Engineer: The target is a bacterial nucleotidyl transferase of the AbiEii/AbiGii toxin family, with this sequence: MLVMTADDMFAHKLTALYERFGKTNRDIYDVWFFLKNRFPINKAIVEQRSGMDFNDFAERCIQRLETVNNRKILDGIGDLLTASQRDWAKVNLRDETIALLKLRL

The starting design is a 78-residue minibinder: MQKEELKKFAAKLAKEVKKESEDEQVQHAGITLYFMFSDDEDYEEGIAMFEFFAEEIASQSPKAKKIAEKIYKKIKEN

Where does it sit on the target?

Analyst: Every structure and binding effect here is computed rather than measured. The binder's second helix lies across target residues Y29, D30, W32 and F33, while its first helix rests against target L80. An acidic binder loop, carrying D39, E41 and D42, forms salt bridges with the target's K13, R20 and R26. The third helix covers a largely nonpolar target surface that includes M4, M9 and F39.

Engineer: What happens in the first trial, E45A?

Analyst: Predicted affinity is lower. The glutamate, on the binder's third helix, lies against target M4, M9, H12 and K13. Alanine only grazes the methionines and histidine and no longer reaches the lysine, so it is probably too short for this space.

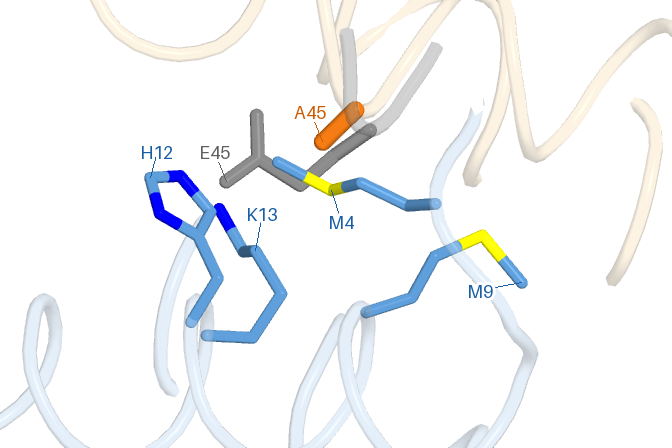
Close-up of E45A, with the old side chain in gray, the new one in orange and target M4, M9, H12 and K13 in blue. Dashes in these pictures mark polar contacts in a single prediction; some don't hold up in repeat predictions, and the text doesn't count them.

Engineer: And Q27L, on the second helix?

Analyst: It gives much lower predicted affinity. The binder's glutamine hydrogen-bonds to target Q85, which a leucine side chain cannot do. That bond may help position the helix, though the mutant has no reliable modelled placement to inspect.

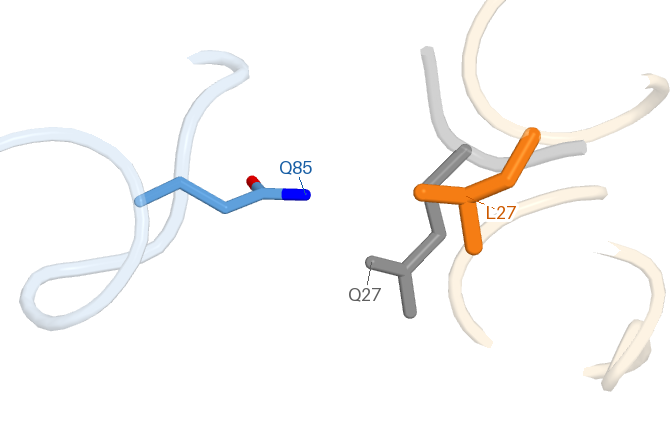
Q27L is shown beside target Q85.

Engineer: What does E45K do?

Analyst: Predicted affinity is far lower, and the binder cannot be placed with confidence. Lysine puts a positive charge where glutamate sits beside target H12 and K13. Repulsion could explain why this costs more than alanine does.

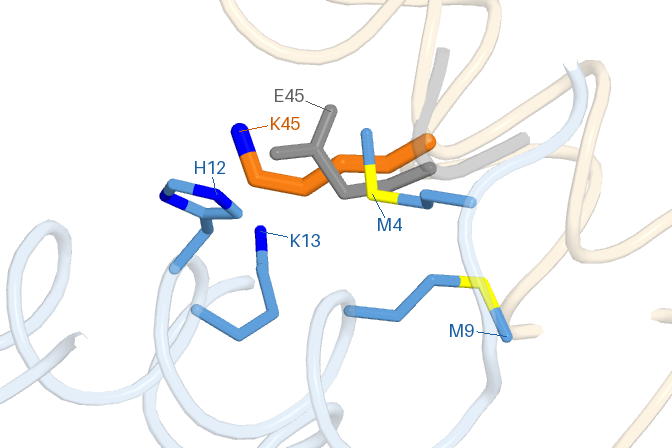
E45K is shown with target M4, M9, H12 and K13.

Engineer: How about H28L?

Analyst: The predicted affinity is much lower. This second-helix histidine hydrogen-bonds to target Y29 and nestles against W32, F33 and Q85. Leucine yields no dependable model of the complex, and the missing polar group is a plausible cause.

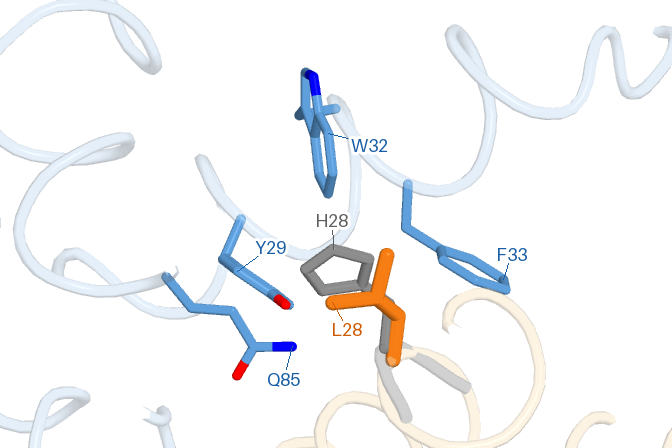
H28L appears among target Y29, W32, F33 and Q85.

Engineer: What comes of F53Y, on the third helix?

Analyst: Predicted affinity is about the same, so the starting design remains the current lead. Either ring rests against target F33 and F39, and the added hydroxyl seems to contribute little. Elsewhere, binder F35 picks up contact with target D30.

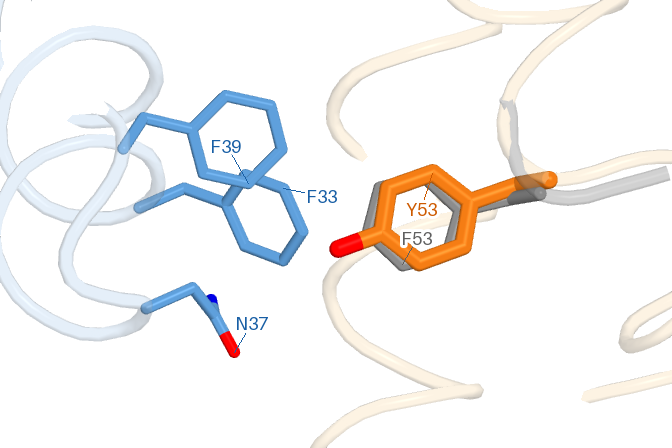
F53Y is shown with target F33, N37 and F39.

Engineer: And T32V, in the middle of the second helix?

Analyst: Predicted affinity is higher, and this becomes the current lead. Valine touches the same target residues as threonine, Y29, D30 and F33, while binder M36 loses contact with D30. Exchanging a hydroxyl for a methyl keeps the branched shape and probably suits the neighbouring aromatic rings better.

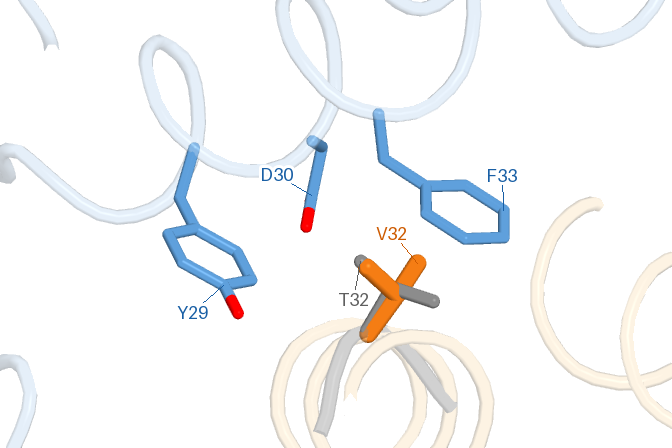
T32V appears against target Y29, D30 and F33.

Engineer: With V32 in place, how does E41Q+E45F fare?

Analyst: The pair has far lower predicted affinity and is dropped. In the binder's loop, the salt bridge from position 41 to target R20 becomes a hydrogen bond. Phenylalanine at 45 keeps target M4, H12 and K13 but loses M9. Both mutations remove negative charge near basic target residues, so either or both could be responsible.

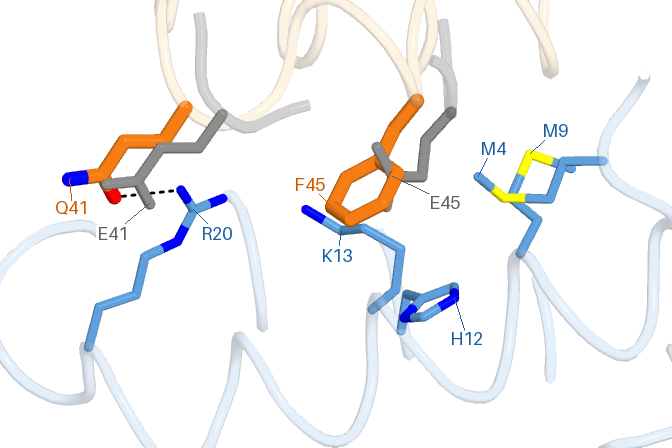
E41Q+E45F is shown with target M4, M9, H12, K13 and R20.

Engineer: What about F35N+E51Y?

Analyst: Predicted affinity is much higher, and both mutations join the current lead. On the second helix, phenylalanine 35 lies against target R26, Y29 and I77. Asparagine keeps R26, gives up the others and hydrogen-bonds to target D30. On the third helix, tyrosine 51 contacts target V3, as the glutamate does.

Elsewhere, binder K18 gains contact with target L81, binder I75 with target M1, and binder D39 gains a salt bridge to target R26. A small amide may suit the charged patch, and a ring may cover the valine better, but this trial cannot divide the credit.

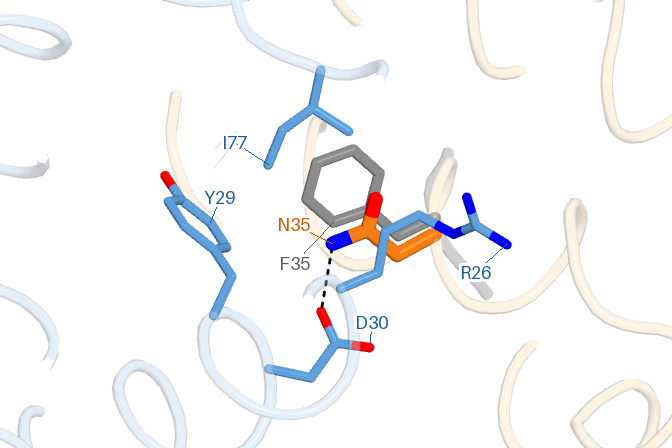
F35N is shown with target R26, Y29, D30 and I77.

Engineer: What is the effect of M36R?

Analyst: It leaves predicted affinity far lower. In the current lead, this second-helix methionine fits against target M9, K13 and F34. The arginine version has no trustworthy placement, perhaps because a bulky positive group is poorly suited to nonpolar neighbours and a lysine.

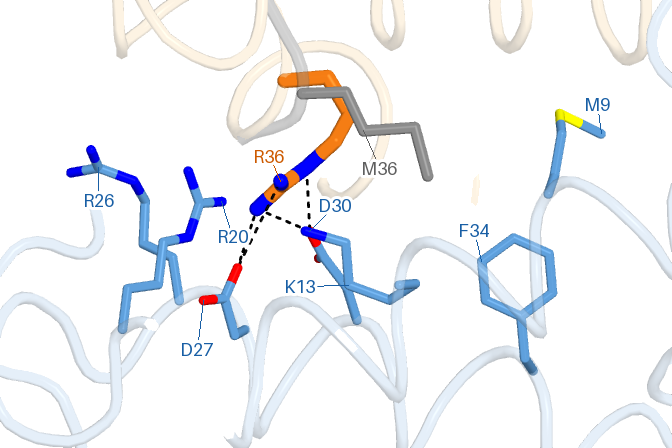
M36R appears with target M9, K13, R20, R26, D27, D30 and F34.

Engineer: And E44K, on the third helix?

Analyst: Predicted affinity is essentially unchanged, and the mutation is not kept. Glutamate only brushes target L2 and M4, and lysine only brushes M4. Such a peripheral position apparently accepts either charge.

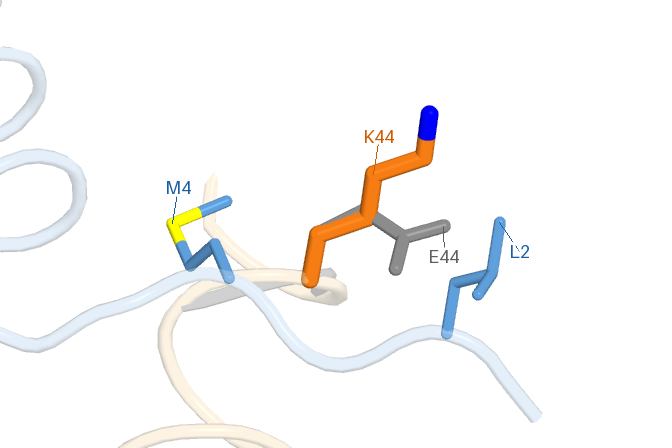
E44K is shown near target L2 and M4.

Engineer: How does I31V turn out?

Analyst: It has higher predicted affinity and is carried into the current lead. Isoleucine on the second helix touches target Y29, L80 and L81, whereas valine retains only Y29. Binder F52 also loses contact with target A6. The smaller side chain might relieve crowding, but the contacts alone do not explain the gain.

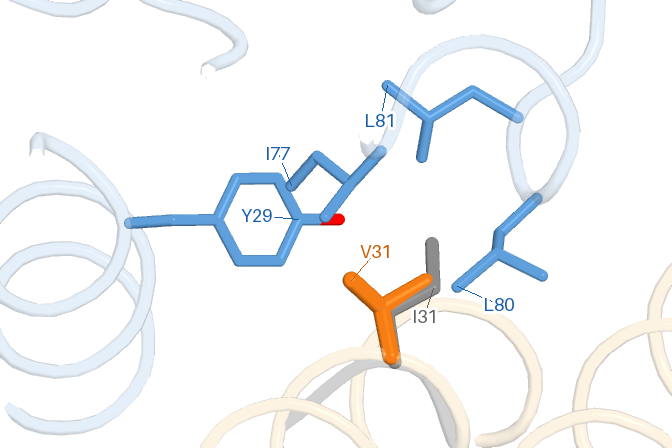
I31V is shown with target Y29, I77, L80 and L81.

Engineer: What happens with Y34F+F53I?

Analyst: Predicted affinity holds about level, so the current lead stays. Binder position 34 rests on target I77 and L80 with or without its hydroxyl. Isoleucine at 53 loses the ring's contacts with target F33 and F39, while binder F52 regains target A6. The ring at 53 may be dispensable, unless the mutations offset each other.

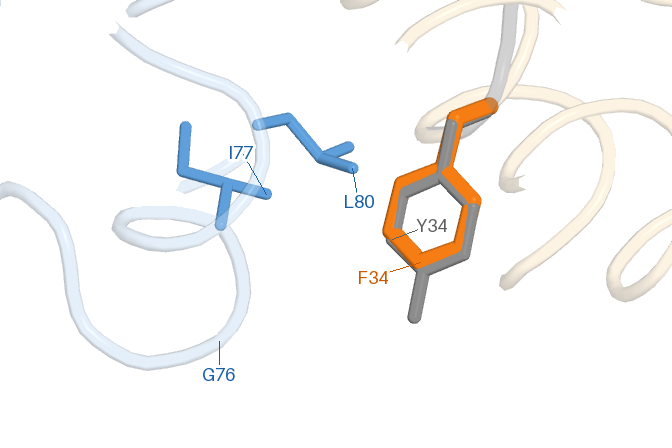
Y34F appears beside target G76, I77 and L80.

Engineer: And A48D, on the third helix?

Analyst: Predicted affinity comes out lower. Alanine sits against target M4, and aspartate reaches M9 as well. Binder F52 gains target A6 and M9, but binder M36 and E45 lose M9, and binder Y51 loses target V3. The larger, charged side chain seems to disturb its neighbours' packing.

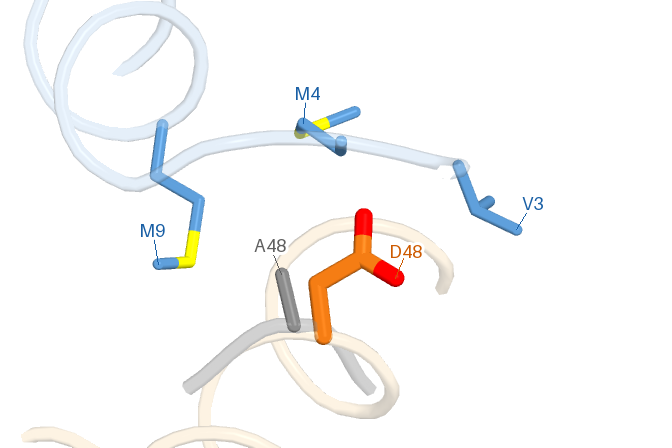
A48D is shown with target V3, M4 and M9.

Engineer: What does H28N give?

Analyst: There is no clear change in predicted affinity, and histidine stays. Asparagine preserves the hydrogen bond to target Y29 and the contacts with W32 and F33, losing Q85. Binder K18 also gains a hydrogen bond to the backbone of target L81. Set beside H28L, this suggests that hydrogen bonding matters more here than the histidine ring.

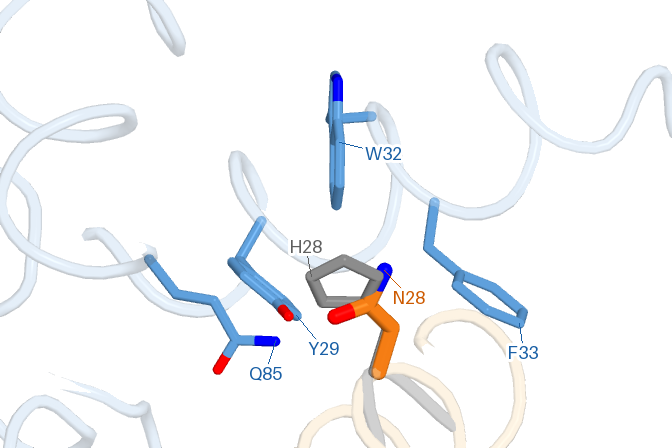
H28N appears among target Y29, W32, F33 and Q85.

Engineer: And the combination Q25F+H28N?

Analyst: Its predicted affinity is far lower. Asparagine 28 makes the same contacts as before. Phenylalanine at 25, early in the second helix, trades a hydrogen bond to target N37 for packing against F33, N37 and F39. Binder A14 loses target L80, although binder D42 is no longer close to the like-charged target D30. Since H28N alone is neutral, Q25F is the likely cause, at least in this pairing. Its added packing apparently cannot replace the hydrogen bond.

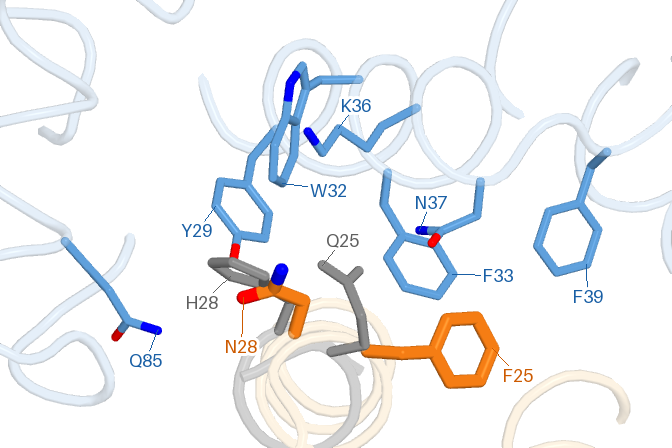
Q25F+H28N is shown with target Y29, W32, F33, K36, N37, F39 and Q85.

Engineer: How about E20V, on the first helix?

Analyst: Predicted affinity stays much the same, as does the interface at this position: neither side chain makes lasting contact with the target. The current lead keeps its glutamate.

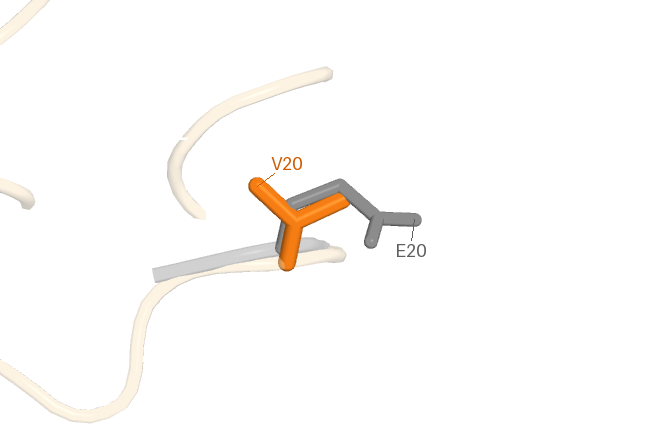
E20V is shown with no target residue close enough to draw.

Engineer: What comes of A48I?

Analyst: Lower predicted affinity results. Like aspartate, isoleucine extends beyond target M4 to M9. Binder M36 and M49 lose M9, and binder E45 loses M4. Because a charged and a nonpolar replacement both do harm, size is probably the shared problem.

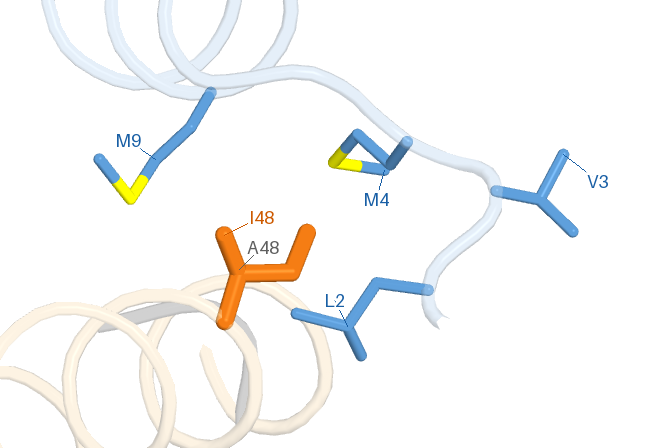
A48I appears with target L2, V3, M4 and M9.

Engineer: And E45M+A48D?

Analyst: Predicted affinity is lower than for the current lead. Methionine 45 keeps target M9 and H12 and exchanges M4 for K13. Aspartate 48 keeps target M4, hydrogen-bonds to its backbone and adds V3. Binder K18 gains a backbone hydrogen bond to target L81, binder F52 gains target A6, and binder D42 moves clear of target D30, but binder M36 again loses target M9. A48D is unfavorable alone, and methionine does not rescue it.

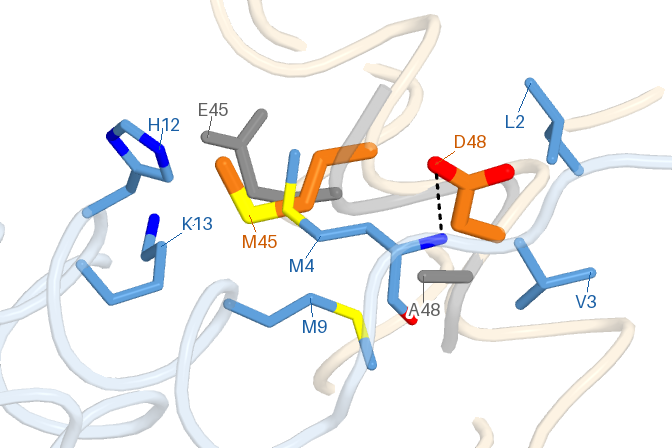
E45M+A48D is shown with target L2, V3, M4, M9, H12 and K13.

Engineer: Which design is best overall?

Analyst: The one carrying I31V+T32V+F35N+E51Y. Its predicted affinity is far higher than the starting design's, and its interface is modelled with confidence. Its sequence is: MQKEELKKFAAKLAKEVKKESEDEQVQHAGVVLYNMFSDDEDYEEGIAMFYFFAEEIASQSPKAKKIAEKIYKKIKEN

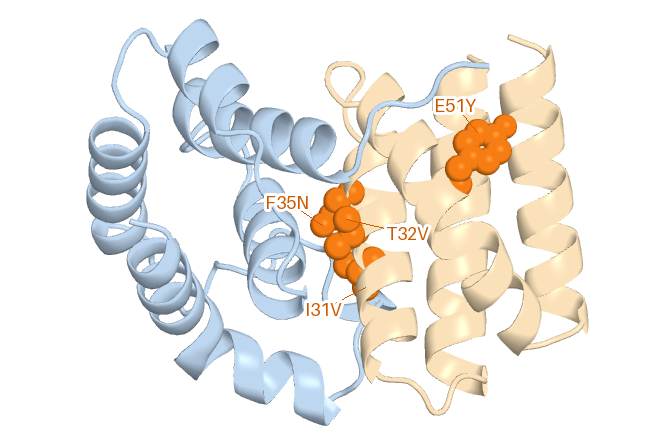
The whole final complex shows the target in pale blue and the binder in pale orange, with side chains that differ from the start as orange spheres.

Engineer: So what does this target want from a binder?

Analyst: The predictions favor a second helix with compact nonpolar side chains at its centre: valine at 31 against target Y29, and valine at 32 against Y29 and F33. Around them they favor hydrogen-bonding groups, with binder Q25 facing target N37, binder Q27 facing target Q85, and histidine or asparagine at 28 facing target Y29. Asparagine at 35, bonded to target D30, and tyrosine at 51, over target M1 and V3, are favored as a pair.

Near target M4, M9 and K13, the preferred binder residues are methionine at 36, glutamate at 45 and a small alanine at 48. The best design also keeps the acidic loop against the target's basic patch and the first helix against target L80, though no trial isolates those contacts.

The predictions argue against leucine at binder positions 27 and 28, probably phenylalanine at 25, positive charge at 36 or 45, and extra bulk at 48. Positions 20, 44 and 53 tolerate the substitutions tried. More contact is not in itself a gain here, since the larger side chains at 48 touch more of the target yet lower predicted affinity, while the smaller one at 31 touches less and raises it.